# Minibinder mutations against a Polyangiaceae phosphohistidine phosphatase

The target is a phosphohistidine phosphatase from Polyangiaceae.

Target sequence: MHLYVMRHGPAEDRAASGRDADRRLTPEGRDRVERVAIELHRIRGGAPLSRVLASPLARARETAEIAAPRCGAPEVEVRDELSVDADLPLALVAALARGGADALLVGHQPNVEHLVRTLVDTSGRGSPGLVLRGFTTALIVALEPDPAPRAQDRWRVVRILDPRELA

Starting binder: GRLEKYFQELKKRLEERGVKFSPELEKDLREYLKINLEDEPKVNEKWMNIFIKFFLAEYAPEYLQ

The predicted pose of the binder on its target:
Amino acid sequence: MHLYVMRHGPAEDRAASGRDADRRLTPEGRDRVERVAIELHRIRGGAPLSRVLASPLARARETAEIAAPRCGAPEVEVRDELSVDADLPLALVAALARGGADALLVGHQPNVEHLVRTLVDTSGRGSPGLVLRGFTTALIVALEPDPAPRAQDRWRVVRILDPRELA
Amino acid sequence: GRLEKYFQELKKRLEERGVKFSPELEKDLREYLKINLEDEPKVNEKWMNIFIKFFLAEYAPEYLQ
């Protein structure tokens, strides 16, 4: 099973409402998200994602709504655990792993980076070997459970889909 | 602007932890901040502390203890 952790796509500076939660993706942001989602589906060999889960904020929901059909996924699930103010969704991740789900989580900085570095780090010292060069908008980190017998509850990064490197 | 404000604040906190900045490390901090601040309207004390940990983990892991 694989877990994909995604930062929402590029968003407008201000929502028409003036509320941060209502900020939507820019047209360029939608295009970036679509390109990254197409690449995700390609590296998966066309295998559909089981679930796509998103923060309730508009920019994250819109990111997931673009990505889900491109990855053959069902309807997007909105989860408060992925919101900007939420604690790390470790219980959600554990449940997805027990269910064997191939899932995409769409959230926000710093939480998406904090989640990834927590999942790959069993010592509590961060993850010194992980190189992201910044968790830019629309970037996806691909994770799998570490297969090593002594690596209980540890994950490993298997790929980074970096929109700065897509043509 | 926002970027220079947070750069100076984070550089000061990192120096207080004993980090010695080369021009290359300063450039790394600026680039890392620019990317992570993009589309994020709020940066609070919790984020600042987490950000220091992530920056050191990736760019200067010798300072982690």
């Amino acid at each position: 099973m694989h877990l994909y952790v995604m930062r929402h796509g590029p968003a407008e500076d201000r929502a028409a409402s003036g509320r941060d939660a209502d900020r939507r993706l820019t047209p360029e942001g939608r295009d970036r998200v679509e390109r990254v989602a197409i690449e995700l589906h390609r590296i998966r060999g066309g295998a559909p994602l089981s679930r796509v889960l998103a923060s309730p904020l508009a920019r994250a929901r819109e990111t997931a709504e673009i990505a889900a059909p491109r990855c053959g996924a069902p309807e997007v699930e909105v989860r408060d655990e992925l919101s900007v103010d939420a604690d790390l969704p470790l219980a959600l991740v554990a449940a997805l792993a027990r269910g064997g789900a191939d899932a995409l989580l769409v959230g926000h900085q710093p939480n998406v980076e904090h989640l990834v570095r927590t999942l790959v780090d069993t010592s509590g010292r961060g993850s010194p070997g992980l190189v992201l060069r910044g968790f830019t908008t629309a970037l996806i980190v691909a994770l799998e459970p570490d297969p090593a017998p002594r690596a209980q509850d540890r994950w490993r990064v298997v790929r980074i889909l970096d929109p700065r490197e897509l043509a | 602007g926002r970027l220079e404000k947070y750069f100076q604040e984070l550089k000061k906190r990192l120096e207080e932890r004993g980090v010695k900045f080369s021009p290359e490390l300063e450039k790394d901090l600026r680039e890392y901040l620019k990317i992570n601040l993009e589309d994020e309207p709020k940066v609070n004390e919790k984020w600042m502390n987490i950000f220091i940990k992530f920056f050191l983990a990736e760019y200067a892991p010798e300072y982690l203890q």

All structures and changes in binding described here come from computation, not experiment.

## Round 1: I50T/E58W

The starting binder is the first template. In its helix 3, I50 packs against target H114, while E58 forms a salt bridge with target R117 and hydrogen-bonds to the backbone of L132 and R133. I50T/E58W ranks far worse and yields no reliable complex. Reduced hydrophobic contact at 50 or a bulky ring at 58 could be responsible.

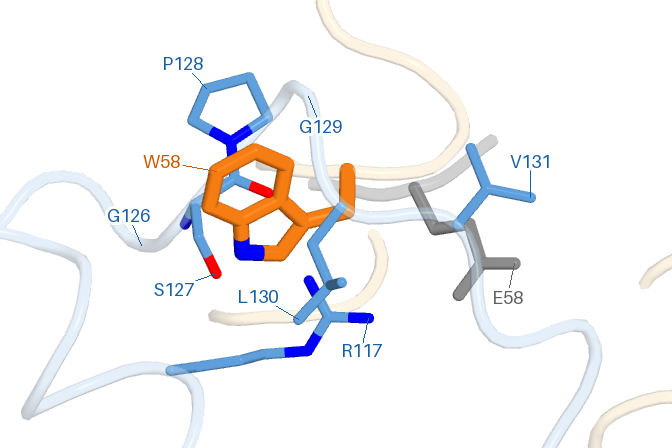
E58W overlaid on the template's pose near target R117 and V131, with the old side chain gray, the new one orange and target residues blue. In every panel, a dashed line is a polar contact in that particular model; the discussion ignores those that don't recur across predictions.

## Round 2: N36Y/P61M

N36, in helix 2, hydrogen-bonds to target Q109, and loop residue P61 grazes target P128. The pair brings a predicted loss. Y36 lies against target Q109 and P110, M61 reaches R125, and the binder shifts. E58 loses its bonds to the target backbone, a possible cost of accommodating the larger side chains.

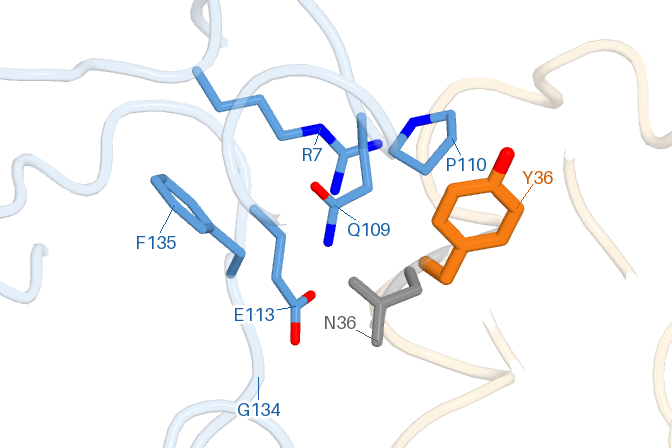
N36Y with target R7, Q109 and P110.

## Round 3: E40D/F54M/E58N/Y59D

F54 covers target E113, H114 and R117, and E58 pairs with R117. E40 only brushes target R7, as Y59 does R133 and G134. The predicted loss is large, with no dependable pose. Shortening residue 58 may put its partners out of reach, but the four effects cannot be separated.

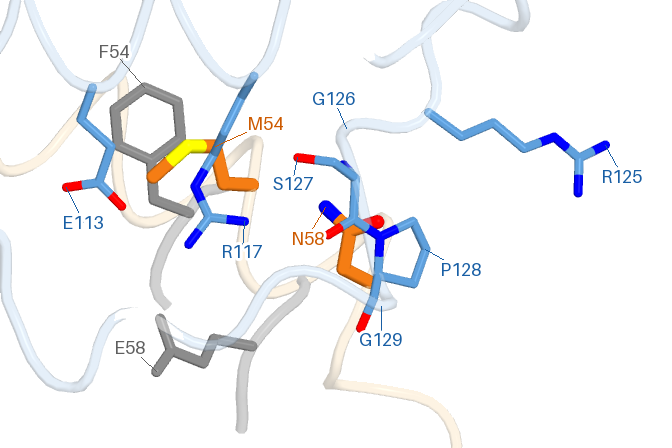
E58N and F54M overlaid on the template's pose near target E113 and R117.

## Round 4: D39E/P41S/E58Q/Y59D

Loop residue D39 forms a salt bridge with target R23 but lies near the like-charged D13. P41 has no steady partner, E58 pairs with target R117, and Y59 is peripheral. This variant ranks worse. In a shifted pose, E39 bonds to the backbone of target A11 yet remains near D13, while D59 takes over the R117 salt bridge. F54 loses contact with target E113, so the rearrangement may cost useful packing.

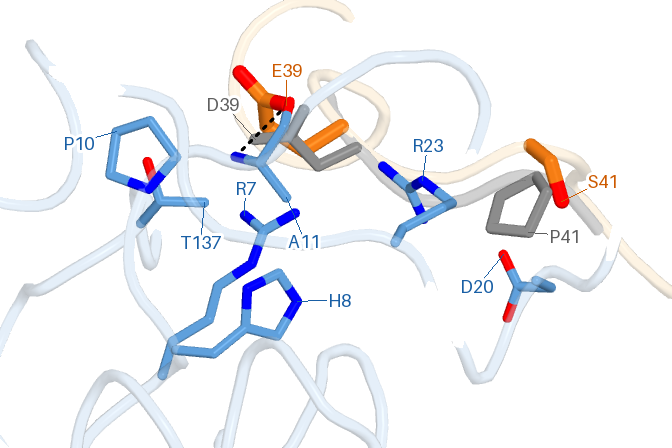
D39E and P41S with target P10, A11 and R23.

## Round 5: D39R/A57Q

D39 sits between target D13 and R23, and A57, in helix 3, lightly touches target R117, S127 and P128. The variant ranks far worse, and no binding mode is well defined. Arginine might complement target D13, but it could also crowd the site and repel R23. The glutamine may contribute too.

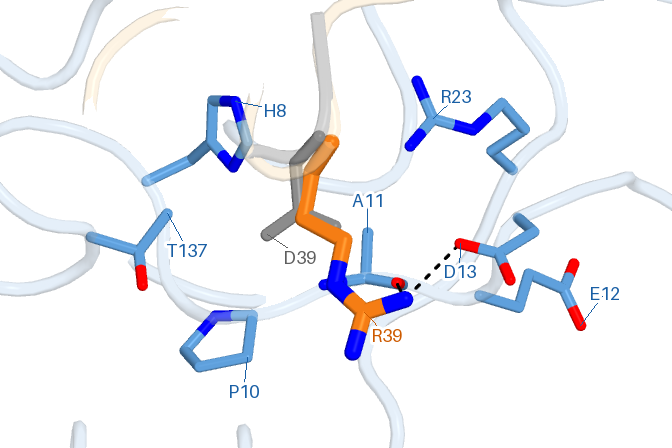
D39R with target D13, R23 and T137.

## Round 6: I35L/N36L/E40D/E58L

I35 rests on target G134 and T136, N36 bonds to target Q109, E40 skims R7, and E58 makes polar contacts with target R117, L132 and R133. A large predicted loss follows, without a trustworthy pose. Leucine side chains cannot hydrogen-bond, which plausibly matters at 36 and 58.

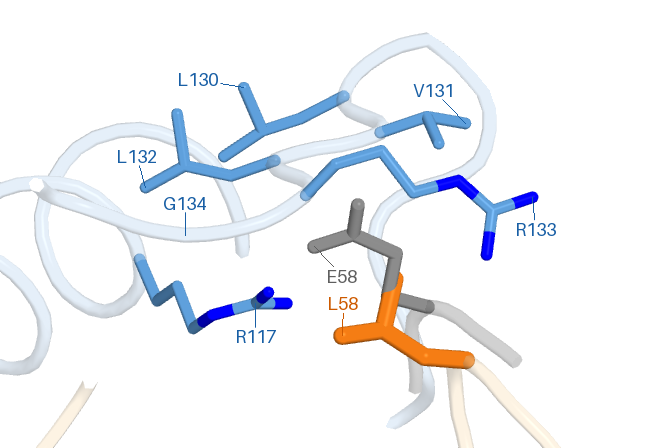
E58L with target R117, L132 and R133.

## Round 7: N36A/E58Q

These mutations replace the amide that bonds to target Q109 and the carboxylate that pairs with target R117. Together they rank worse. A36 scarcely reaches the target, and Q58 keeps the bond to target L132 but loses R117 and R133. New contacts from E38 and I50 apparently do not compensate.

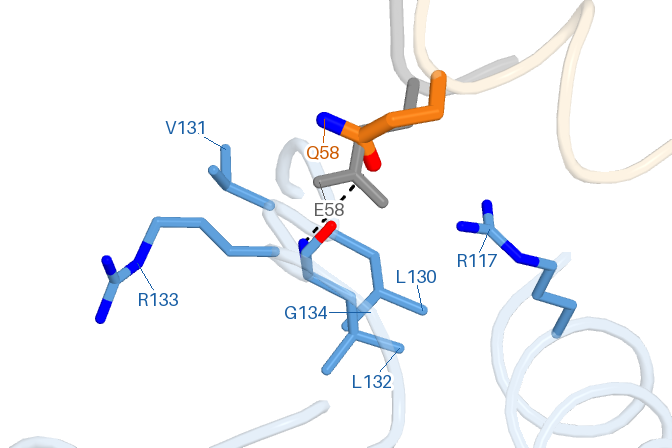
E58Q with target R117, V131 and L132.

## Round 8: Y32H/F54N

Y32, in helix 2, hydrogen-bonds to target E113 and packs against G134, while F54 lies across target E113, H114 and R117. The result is a large predicted gain, and the variant becomes the template. H32 makes only light contact, N54 bonds to the backbone of target P110, and E40 now engages target H8 and R59. Smaller side chains around target E113 may let the binder seat better, though neither mutation is tested alone.

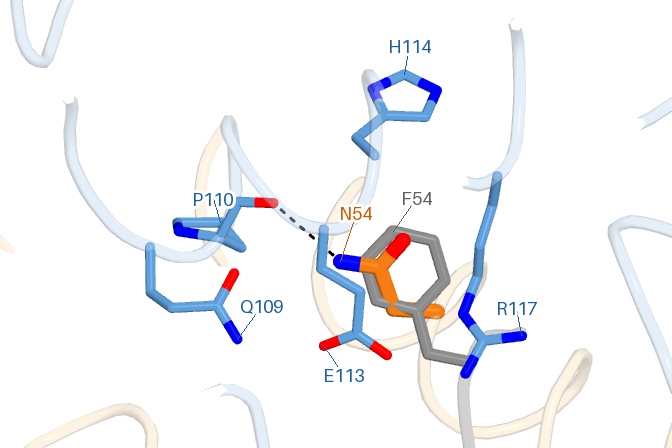
F54N with target P110, E113, H114 and R117.

## Round 9: K46V/I50P

In helix 3, K46 forms a salt bridge with target D87 and bonds to the backbone of A86, while I50 packs against target P110 and H114. The variant ranks worse than the new template. P50 retains that packing, but V46 merely grazes target D85. The missing charge pair is a likely cause, and proline may also strain the helix.

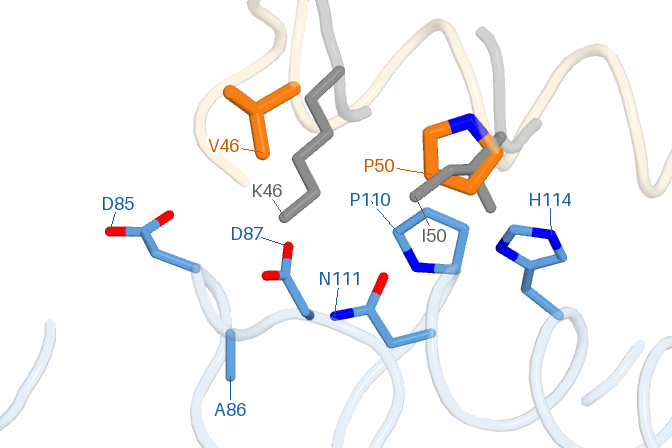
I50P and K46V with target D85, D87, P110 and H114.

## Round 10: F51L/E62Y

F51 makes marginal contact with target P110, and loop residue E62 has no lasting partner. The outcome is a predicted loss. The replacements are equally detached, so their own contacts do not explain it. Elsewhere, N36 loses its backbone bond to target R7 and its packing against Q109, suggesting an indirect effect.

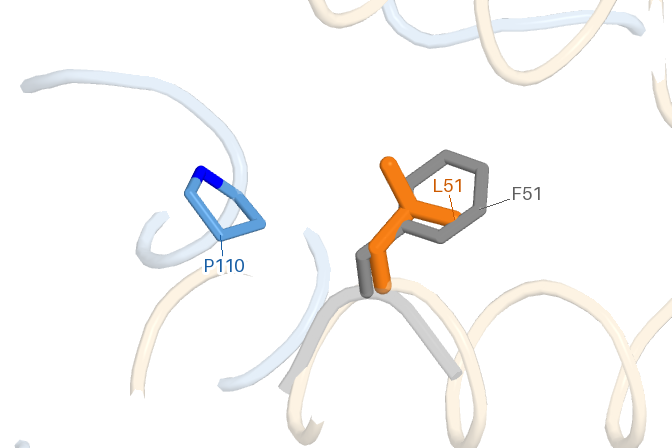
F51L with target P110.

## Round 11: F51W/E62K/L64F/Q65F

F51 brushes target P110 and E62 is free of the target. In the binder's tail, L64 packs against target R125, and Q65 grazes G124 and R125. This combination ranks far worse. W51 now packs against target P110 and F64 adds G124, but the D39 salt bridge to target R23 and the E58 contact with V131 disappear. The added bulk may disturb the fit elsewhere.

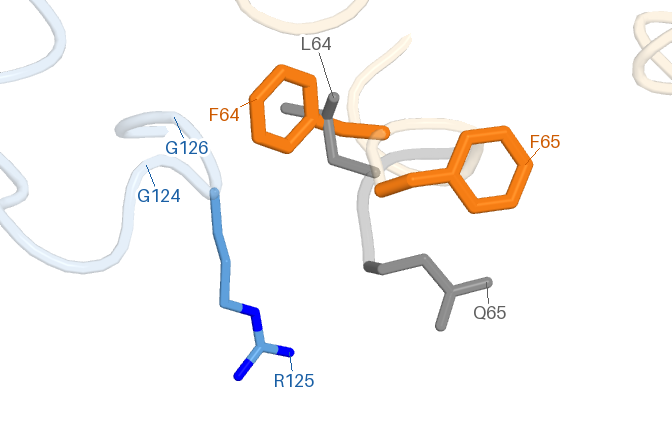
L64F and Q65F with target G124, R125 and G126.

## Round 12: N36T/P41H

N36 bonds to target Q109 and, through its backbone, to R7, while P41 rests on target D20. The pair ranks better and is carried forward as the template. T36 keeps the R7 bond and packs against target Q109 and P110, and H41 lies against D13 and R23. This broader packing may outweigh the lost Q109 hydrogen bond and the lost salt bridge from D39 to target R23.

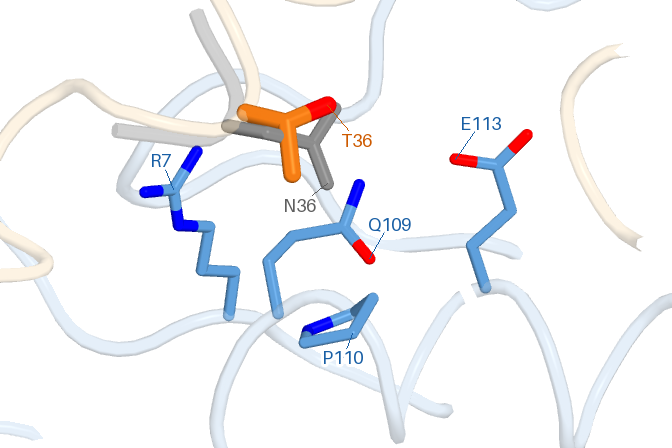
N36T with target R7, Q109 and P110.

## Round 13: D39F/N54Y

D39 nestles against target P10, A11 and T137, close to D13. N54 bonds to the backbone of target P110 and H114. The predicted loss is large, and the binder has no reliable placement. Both sites may be too tight for an aromatic ring, consistent with the gain that accompanies removal of F54 in round 8.

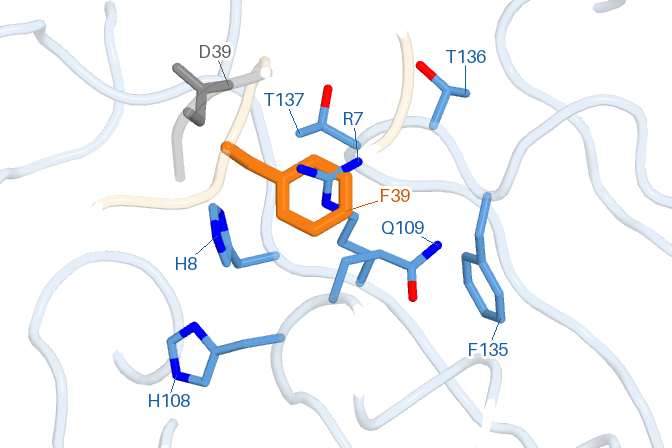
D39F overlaid on the template's pose near target R7, H8 and T137.

## Round 14: L10A/D39N/N54V/E58Q

L10, in helix 1, has no steady target contact, and N54 bonds to the target backbone. D39 and E58 each lie near a target acid, D13 and E113 respectively. The mutations give a predicted gain and form the next template. N39 adds a bond to the backbone of target A11, V54 packs against E113, H114 and R117, and Q58 bonds to R117 and L132. Relief of charge repulsion is a plausible reason. However, E58Q also appears in the lower-ranked variants of rounds 4 and 7, so its own contribution is uncertain.

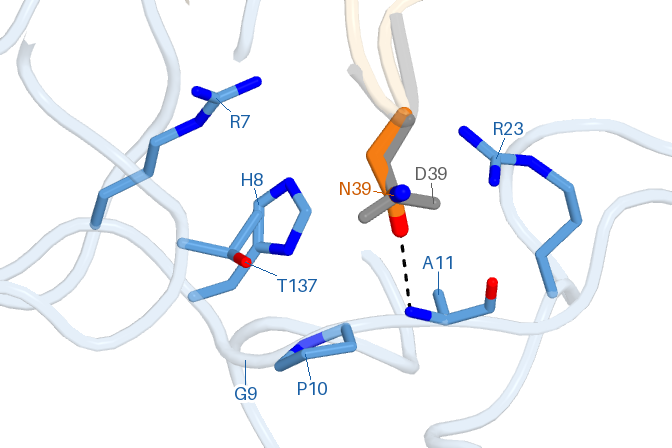
D39N with target H8, P10, A11, R23 and T137.

## Round 15: I50L/A57Q

I50 packs against target P110 and H114, and A57 shares a backbone-to-backbone hydrogen bond with target S127. The variant ranks worse. L50 preserves the packing, whereas Q57 lies against target R117 and loses the S127 bond. A small residue at 57 may let the backbones approach, which would also fit round 5.

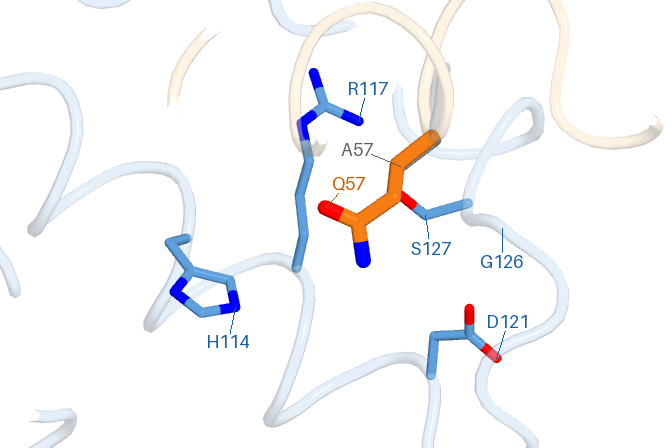
A57Q with target R117, G126 and S127.

## Round 16: N39T/E40K/H41N/L64Y

N39 bonds to target A11 and R23, E40 forms a salt bridge with target R7 and bonds to H8, and H41 packs against D13 and R23. L64 skims target G124 to G126. A large predicted loss results, with the pose unresolved. Three adjacent contact residues change together, and lysine at 40 could turn attraction to target R7 into repulsion.

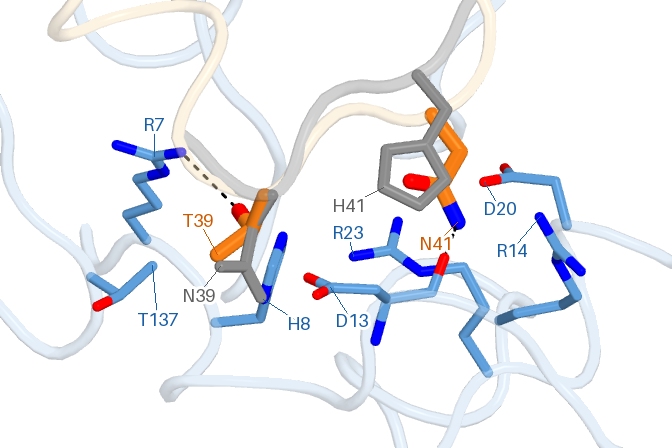
N39T and H41N with target R7, H8, D13 and R23.

## Round 17: E38Q/Q58N

E38 bonds to target R7 through its backbone, while Q58 spans target R117, V131 and L132. The pair ranks worse. Q38 adds a bond to target T136, and N58 bonds to E113 and R117 but no longer reaches V131 or L132. Nearby, A57 loses target S127 and P61 loses P128, suggesting that the shorter amide loosens this end of helix 3.

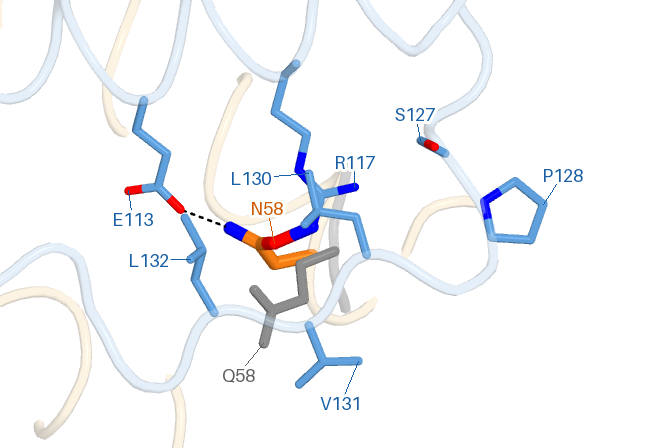
Q58N with target E113, R117, V131 and L132.

## Round 18: E38Y/W47L/K53E/V54G

E38 makes its backbone bond to target R7, W47 packs against target P110, K53 grazes H114, and V54 covers E113, H114 and R117. The variant ranks far worse and gives no credible complex. Shrinking residues 47 and 54 probably removes packing, and glycine may destabilize helix 3, although no single cause is isolated.

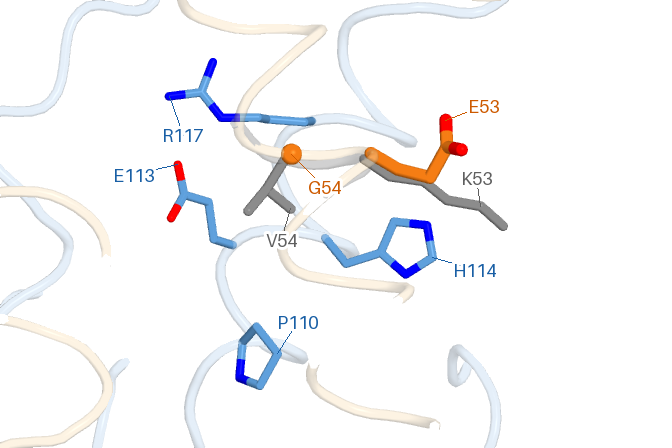
V54G and K53E overlaid on the template's pose near target E113, H114 and R117.

## Final design and target preferences

The best design is the round 14 template, L10A/Y32H/N36T/D39N/P41H/F54V/E58Q relative to the start. It ranks far better than the starting binder, and its interface is predicted with confidence.

Final binder: GRLEKYFQEAKKRLEERGVKFSPELEKDLREHLKITLENEHKVNEKWMNIFIKVFLAQYAPEYLQ

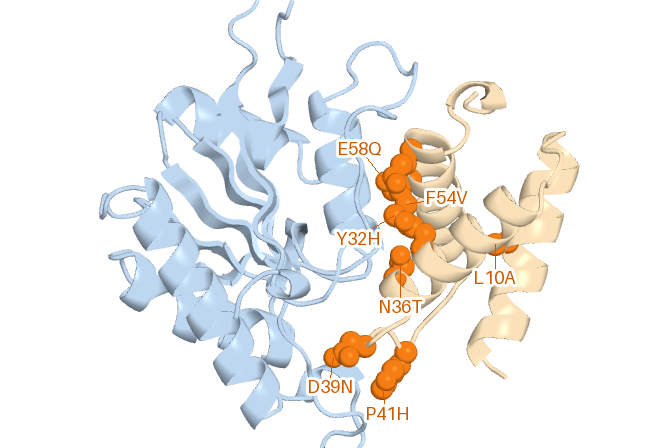
The final complex, with the target pale blue, the binder pale orange and side chains that differ from the start as orange spheres.

The predictions favor the following features, although every mutation is assessed in combination with others. In helix 2 and the following loop, binder residues 35, 36 and 38 hold target R7 through their backbones. H32 bonds to target E113, and a compact threonine at 36 fits against Q109 and P110. The loop is best served by a neutral amide at 39 near target D13, an acid at 40 for R7, and histidine at 41 against D13 and R23.

Along helix 3, the favored pattern is a positive charge at 46 for target D87, hydrophobic W47 and I50 over P110, and a modest side chain such as valine or asparagine at 54. Position 57 appears to need a small residue beside target S127, and 58 a polar side chain long enough to link target R117 and L132.

The predictions argue against large side chains at 39, an aromatic or glycine at 54, charge reversal at 40, proline within helix 3, short or nonpolar residues at 58, and added aromatic bulk in the binder's tail.